A phenylalanine on a helix of the chaperone NapD marked the site studied here, with an isoleucine, a lysine and a glutamate on neighbouring turns and a strand running alongside. The binder was a 117-residue nanobody (VHH). All structures and binding effects here were inferred by computation, not observed in experiments.

Target sequence: MNISSLVVNLIDKNGLNLAIENLNKIKNCEVIAHQNNQIVVVLECESFDEQIKTFKEIECLENVKEACMVYNYEDSDVSLKQNFIDEVLNKELKAGVIKYSGNVKV

Starting nanobody: QLQLVESGGGLVQAGGSMRLSCAASGFSDDYVIGWHRQAPGKQRELVAKIADDLTKYDDSVKGRFTISRDNTKNTVYLQMNSLKVEDTAVYYCAAADLVGGYAERYWGQGTQVTVSS

Computed backbone of the complex, before any changes:
């Protein structure tokens, strides 16, 4: 079980809501925060290969300029996911003004 | 070491064509690669990218530009047709290599494309 976070940079911030909807439809991907043209997602994948495939899907979504992996935690169990999400949100909140979009449920 | 080398830029008249090349060395087979451009006084913007069989284009270049990849040479091409003056920019090759669980984006030095009327 691999847990990672991406910061997804959009081309047009006016398409934020649609981008969030499209990201949440991707298997193993959940939006946890956003600000302006940036969306923070968590990937929870069973393997590294699934993580790569999911990253490629996100990179090629409409309105996505690029995705940058911020954190990666390999071989984690489900009970560690919330600690990882809390670390990501804490860092991103300190780095800038990112609105908390909701809690990720494990 | 990871390296991106662009070539093919230059001067071209409006309506003309040009092909950019980006040779990627040291990258795994699992990278996302593409082209960005930066016009004077503007922010760098995505032009096109390719990952496996997935391609994506900025709306301003759809139908005119084609990205392709030669897996045997680890080279990515941007075929630019029907060039317009507003396509004038420095074009950068950029790649994200996913081996090791991190996606760091690597950039080339850029190549100037100038479209004259």
């Amino acid at each position: 079980m691999n847990i990672s976070s991406l910061v997804v940079n959009l081309i047009d911030k006016n398409g934020l809501n649609l981008a969030i909807e499209n990201l949440n439809k991707i298997k193993n991907c959940e939006v946890i925060a956003h600000q302006n043209n940036q969306i923070v997602v968590v990937l929870e994948c069973e393997s590294f290969d699934e993580q790569i495939k999911t990253f490629k899907e996100i990179e090629c979504l409409e309105n996505v300029k690029e995705a940058c992996m911020v954190y990666n935690y390999e071989d984690s169990d489900v009970s560690l996911k919330q600690n990882f999400i809390d670390e990501v949100l804490n860092k991103e909140l300190k780095a800038g003004v990112i609105k908390y979009s909701g809690n990720v449920k494990v | 070491q990871l390296q991106l080398v662009e070539s093919g830029g230059g001067l071209v008249q409006a309506g003309g064509s040009m092909r950019l090349s980006c040779a990627a060395s040291g990258f795994s087979d699992d990278y996302v690669i593409g082209w960005h451009r930066q016009a004077p006084g503007k922010q760098r913007e995505l032009v096109a990218k390719i990952a496996d069989d997935l391609t994506k284009y900025d709306d301003s270049v759809k139908g005119r530009f084609t990205i392709s990849r030669d897996n045997t040479k680890n080279t990515v091409y941007l075929q630019m047709n029907s060039l317009k003056v507003e396509d004038t920019a420095v074009y950068y090759c950029a790649a994200a290599d996913l081996v090791g669980g991190y996606a760091e984006r690597y950039w080339g030095q850029g190549t100037q494309v100038t479209v004259s009327s």

Residues were numbered sequentially along each chain, not by an antibody scheme. Each variant was made from and compared with the template, meaning the best design up to that point.

The swap R105D reversed a charge in CDR3, where the arginine had formed salt bridges with target E59 and E66 and a hydrogen bond to the backbone of target A67. With R105D in place, predicted binding fell. The variant could not be placed reliably on the target, plausibly because the two glutamates repelled the aspartate. The starting design remained the template.

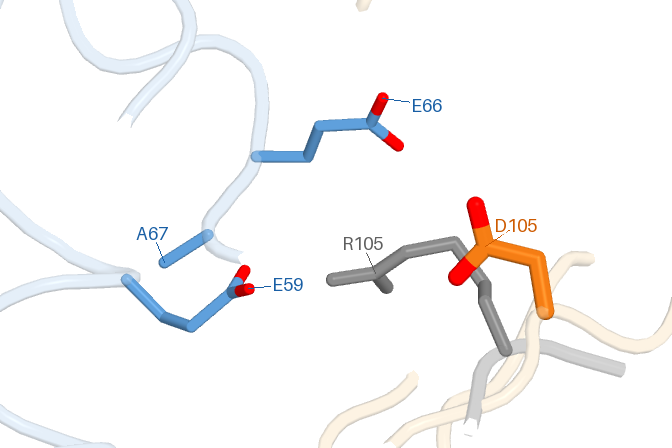
R105D beside target E59, E66 and A67, with the old side chain in gray, the new one in orange and target residues in blue. Throughout, dashed lines are the polar contacts of just the one model drawn; the text counts only contacts that most of the models share.

D52V replaced a CDR2 aspartate that had rested against target K56 and formed a salt bridge with it. The computed change in binding was a decrease, and no dependable model of the complex emerged. Valine offered the lysine no countercharge, which probably accounted for the loss. D52 was kept.

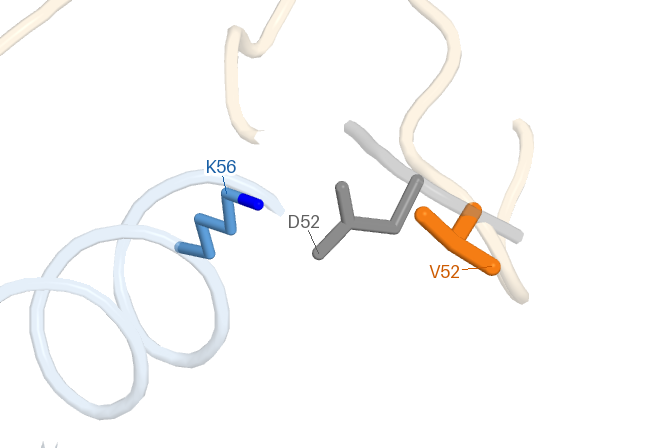
D52V, shown with target K56.

A51Y put a large aromatic ring on the adjacent CDR2 position, where alanine had also touched target K56. This variant was predicted to be a weaker binder than the template. Its bound position was uncertain, but a space that suited a methyl group may have been too tight for tyrosine. The alanine stayed.

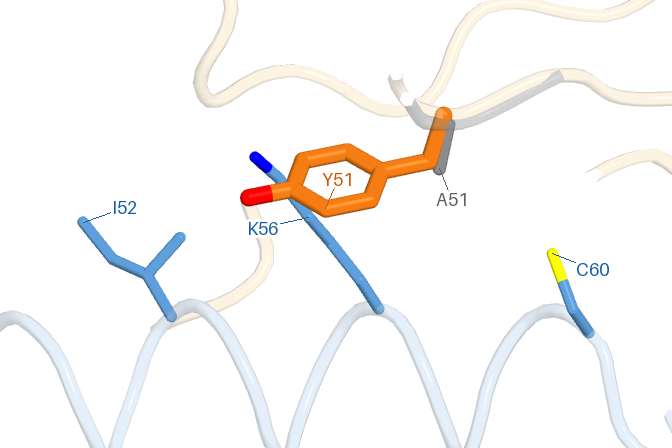
A51Y laid onto the template's pose, with target I52, K56 and C60.

The binder was next changed by Y102R, at a CDR3 tyrosine that had only grazed target M69 and N72. No net effect on predicted binding followed. The arginine hydrogen-bonded to the backbone of target V70, binder L98 and A103 picked up target M69, and binder V32 took over from L98 against target K56. These adjustments apparently added up to little, and the swap was not adopted.

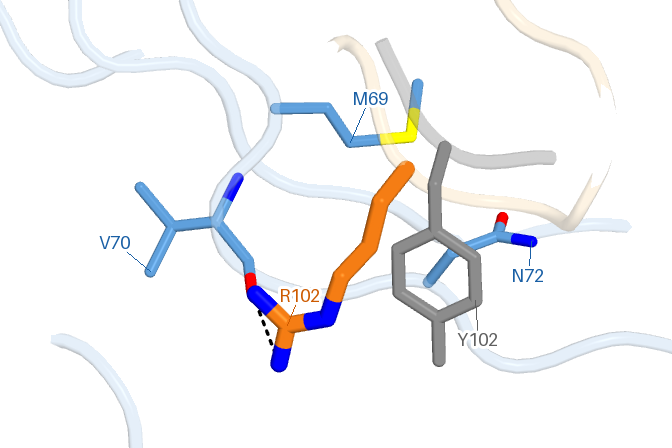
Y102R with target M69, V70 and N72.

K49G removed a CDR2 side chain that had paired with the charge of target E59 and hydrogen-bonded to the backbones of target E59 and K65. Carrying K49G, the nanobody was expected to bind less readily. Modelling gave no trustworthy complex. The lysine had likely served as a polar anchor that glycine could not replace, and it was retained.

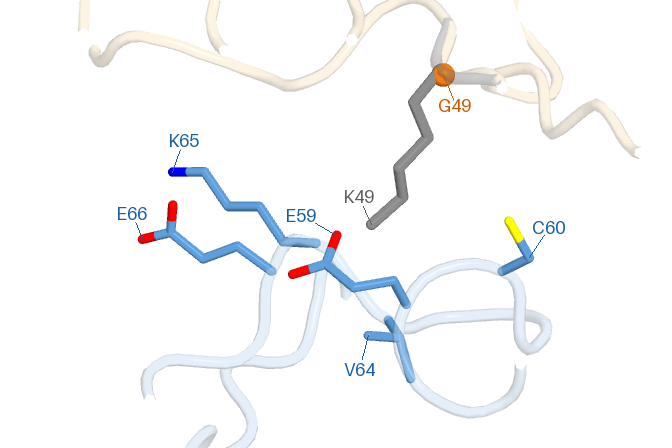
K49G laid onto the template's pose, with target E59, C60, V64, K65 and E66.

A103T enlarged a CDR3 alanine that had leaned on the target's helical phenylalanine, F55. With A103T in place, modelled binding rose. The threonine lay against target C68 instead and hydrogen-bonded to the backbone of target M69. Among other shifts, binder L98 gained target M69, while framework R44 lost its hydrogen bond with target K65. The new polar link near the end of the target's strand seemed the likeliest benefit. This variant became the template.

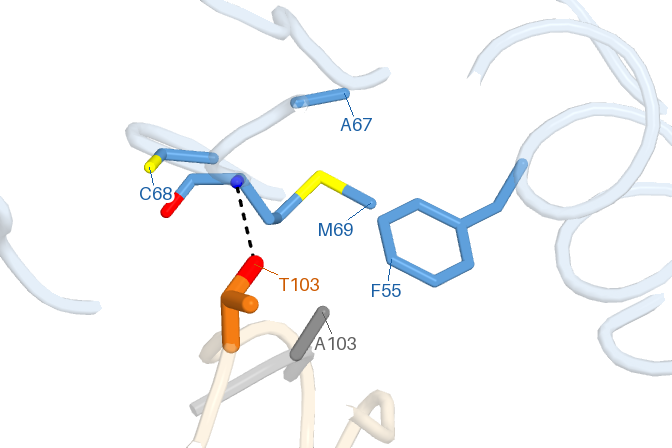
A103T among target F55, A67, C68 and M69.

D30F/Y102M/T103E combined three swaps. In CDR1, D30 had touched target I52 and formed a salt bridge with target K56. In CDR3, Y102 had brushed target M69 and N103, and T103 had held target C68 and the M69 backbone. The predicted change in binding was a large decrease, with no credible bound arrangement. Losing the salt bridge or pushing a glutamate toward a nonpolar surface could each have hurt, but the effects could not be separated. All three swaps were dropped.

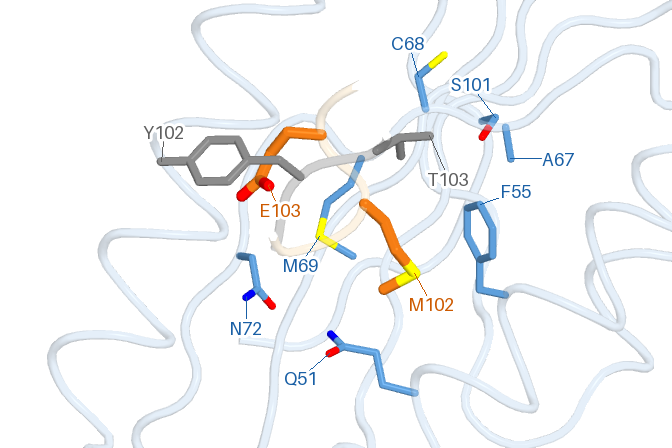
T103E and Y102M, with target residues including F55, C68, M69 and N72.

T103V exchanged a hydroxyl for a methyl on the threonine that had contacted target C68 and the M69 backbone. The variant was computed to be a weaker binder than the template. Valine sat against target F55 and M69 without the hydrogen bond, and binder L98 lost touch with F55. Since valine and threonine are similar in size, the comparison pointed to the hydroxyl as the useful feature. T103 stayed.

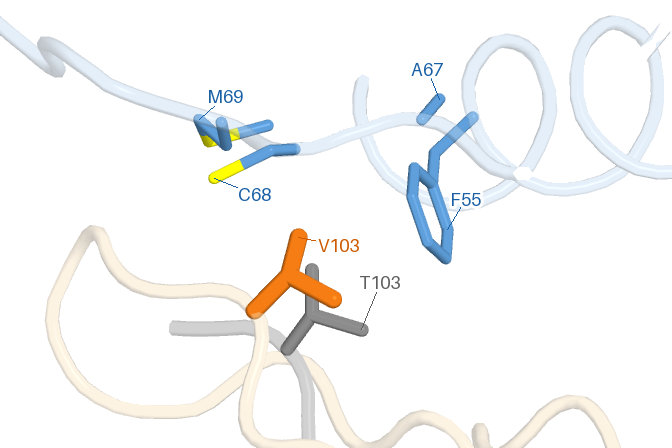
T103V with target F55, A67, C68 and M69.

Y102I changed the CDR3 tyrosine that had skimmed target M69 and N103. What followed for modelled binding was no net effect. Isoleucine made only a glancing contact with M69. Together with Y102R, this suggested a tolerant position at the rim of the interface. The template kept its tyrosine.

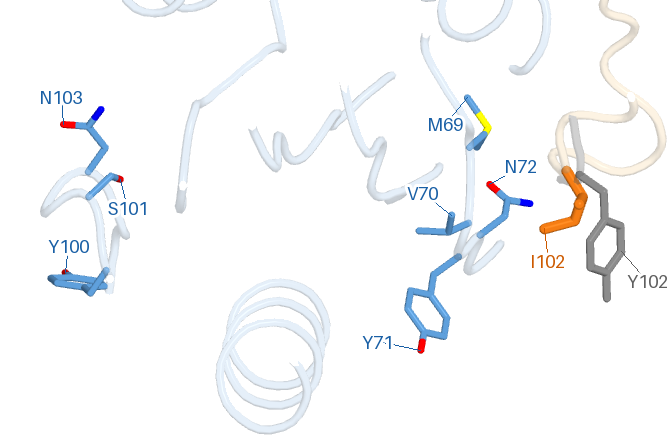
Y102I, with target residues including M69, N72 and N103.

L54P replaced a CDR2 leucine that had lain across target E57 and C60. With proline there, the nanobody was predicted to bind less readily, and its placement became unreliable. Proline has less reach than leucine and restricts the backbone, so it may have both reduced packing and distorted the loop. It was not carried forward.

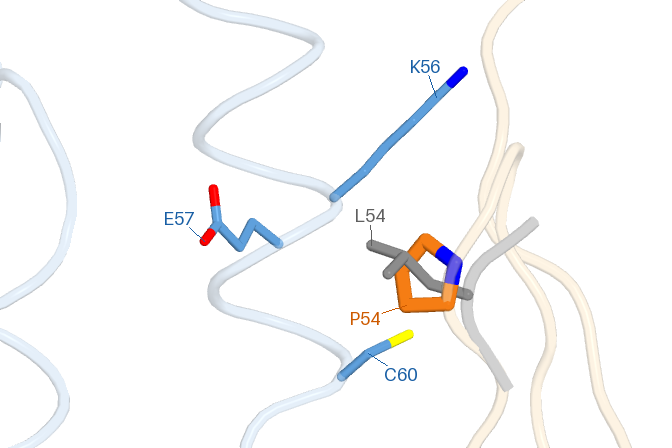
L54P beside target K56, E57 and C60.

V32N made a CDR1 position polar where valine had nestled among target F55, K56 and E59. With V32N in place, computed binding fell. No well-defined complex was obtained. An amide pressed against the phenylalanine would probably have shed water without finding adequate hydrogen bonds in return. The valine was retained.

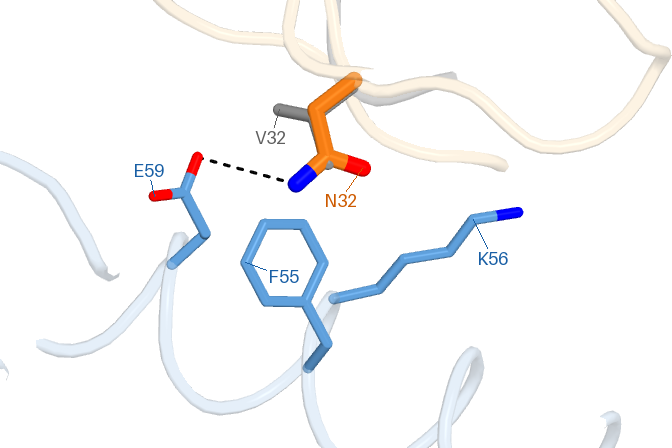
V32N with target F55, K56 and E59.

K56S shortened the binder's own K56, in CDR2, which had touched target C60 and hydrogen-bonded to the backbone of target L61. The predicted change in binding was a large increase. Serine kept only the C60 contact. Elsewhere, binder K49 gained a hydrogen bond to the backbone of target V64 and binder L98 reached target F48, while binder D30 lost its salt bridge with target K56. The serine's own contacts did not explain the gain, though a smaller, uncharged residue may have let its neighbours seat better. This variant became the template.

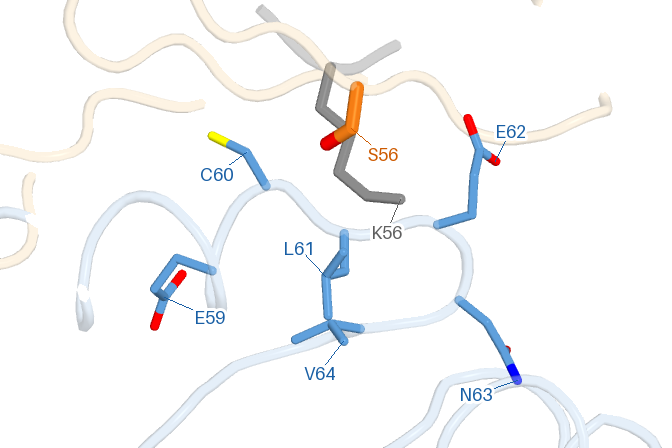
Binder swap K56S beside the target stretch from E59 to V64.

L54K put a positive charge where the CDR2 leucine had met target E57 and C60. The variant was expected to be a weaker binder than the template. Lysine touched the same two residues and formed no salt bridge with E57, so the contacts alone left the drop unexplained. Taken with L54P, it hinted that leucine's nonpolar bulk suited the spot. L54 stayed.

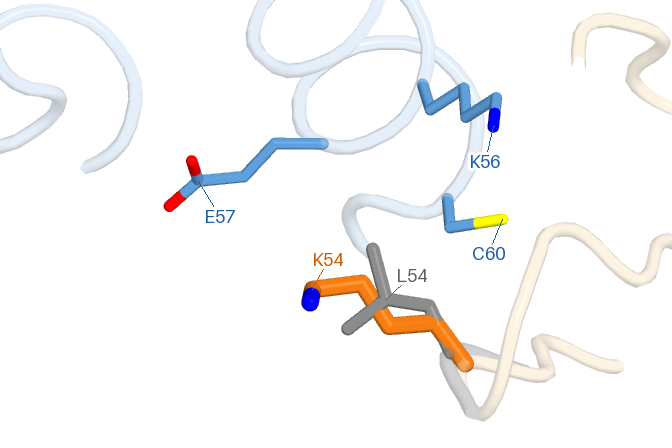
L54K with target K56, E57 and C60.

R105G stripped away the CDR3 side chain that had engaged target E59, E66 and the A67 backbone. Predicted binding came out about the same. Glycine made no lasting contact, but the nanobody shifted: its L54 met target K56, and its L98 left target F48 for L6 and formed a backbone hydrogen bond with target M69. These contacts may have compensated, which suggested that R105D had suffered more from the added negative charge than from the missing arginine. The template was unchanged.

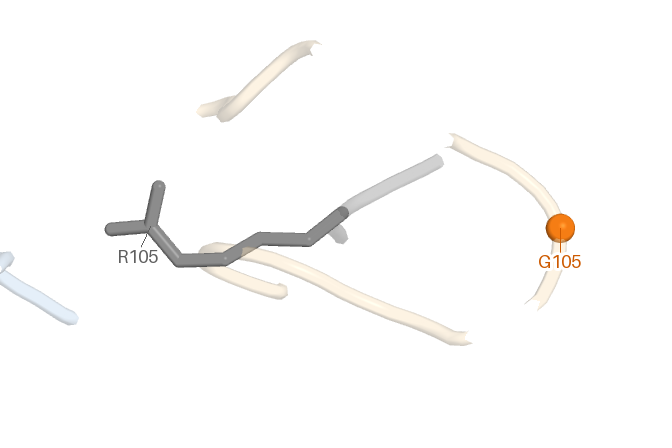
R105G, with the earlier binder laid onto the new pose and no target residue near enough to draw.

L98F enlarged a CDR3 leucine surrounded by target F48, Q51, I52, F55 and M69. Carrying L98F, the nanobody was modelled as binding less readily. The ring touched the same residues, while binder D30 regained its salt bridge with target K56 and binder D29 lost a backbone hydrogen bond to that lysine. The contacts gave no clear cause, although the larger ring may have fitted less comfortably. The swap was set aside.

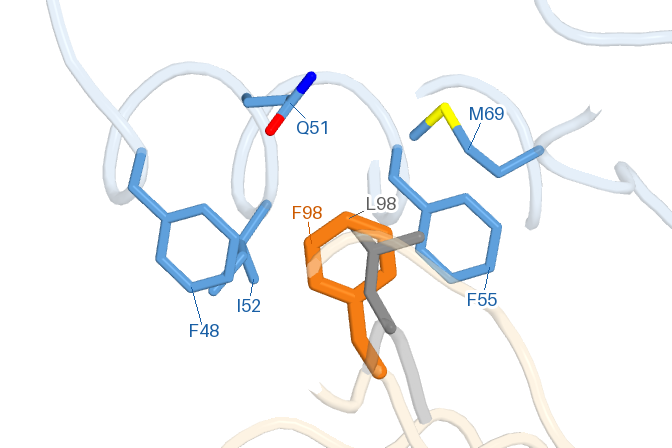
L98F among target F48, Q51, I52, F55 and M69.

D97L/L98H/G101Y altered three CDR3 positions. D97 had had no consistent partner, L98 had occupied the patch around target F48, I52 and F55, and G101 had just reached target M69 and N72. With these swaps in place, predicted binding rose. L97 settled on target I52, H98 hydrogen-bonded to target S4 while touching L6, Q51 and F55, and Y101 lay against target S4 and N72. Binder V99 also took up target F48 and I52, whereas binder R105 stopped resting on target E66. Broader coverage by the loop was a plausible cause, but no single swap could be credited. All three entered the template.

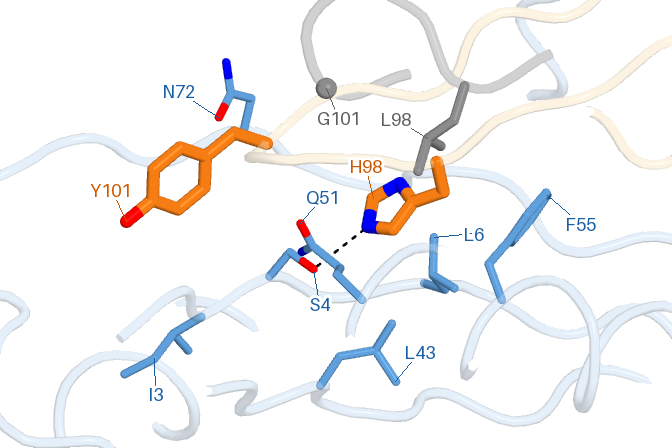
L98H and G101Y, with target residues including S4, L6, Q51, F55 and N72.

D52W/S56W/A96L added bulk in CDR2 and CDR3. Binder D52 had paired with target K56, binder S56 had touched target C60, and binder A96 had sat against target F55. The computed change in binding was a large decrease, and no convincing complex was found. Crowding and the loss of the salt bridge, also suspected for D52V, were reasonable explanations, though the share of each swap was unknown. None was kept.

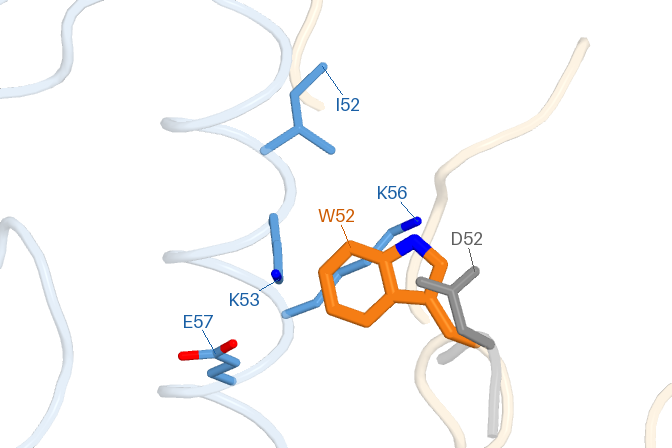
D52W laid onto the template's pose, with target I52, K53, K56 and E57.

The best design overall carried K56S/D97L/L98H/G101Y/A103T. It was predicted to bind far better than the starting nanobody, and its interface was modelled with confidence.

Final sequence: QLQLVESGGGLVQAGGSMRLSCAASGFSDDYVIGWHRQAPGKQRELVAKIADDLTSYDDSVKGRFTISRDNTKNTVYLQMNSLKVEDTAVYYCAAALHVGYYTERYWGQGTQVTVSS

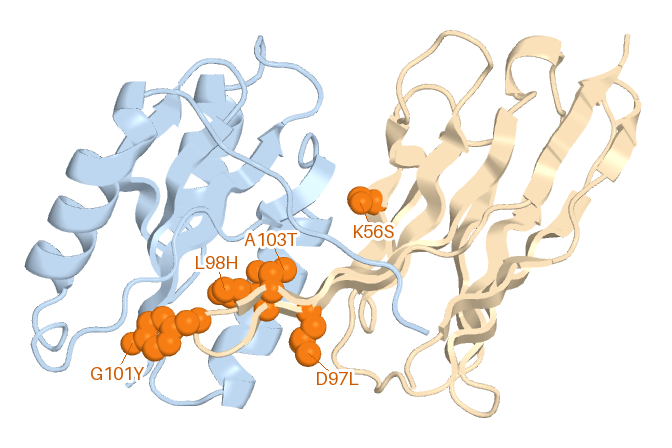
The whole final complex, with the target in pale blue, the binder in pale orange and side chains that differ from the start as orange spheres.

Taken together, the predictions favored a binder that covered the target's nonpolar helix face, F48, I52 and F55, with small or medium aliphatic side chains, here V32, A96, L97 and V99. Binder H98 and Y101 extended that footprint to target S4, though they were assessed only as a group with L97. At binder position 103, threonine was preferred to alanine or valine when compared, but it was not among the final model's contacts.

Around that core, the predictions favored complementary charges: a lysine at binder position 49 for target E59 and the nearby backbone, and an aspartate at 52 for target K56. The rest of CDR2 did best with a small residue at 51, leucine at 54 and serine in place of lysine at 56. Binder position 102 tolerated both single swaps, and 105 accepted glycine but not aspartate. The other changes to avoid, as predicted, were an amide at 32, tyrosine at 51, proline or lysine at 54, phenylalanine at 98, and the combinations D30F/Y102M/T103E and D52W/S56W/A96L.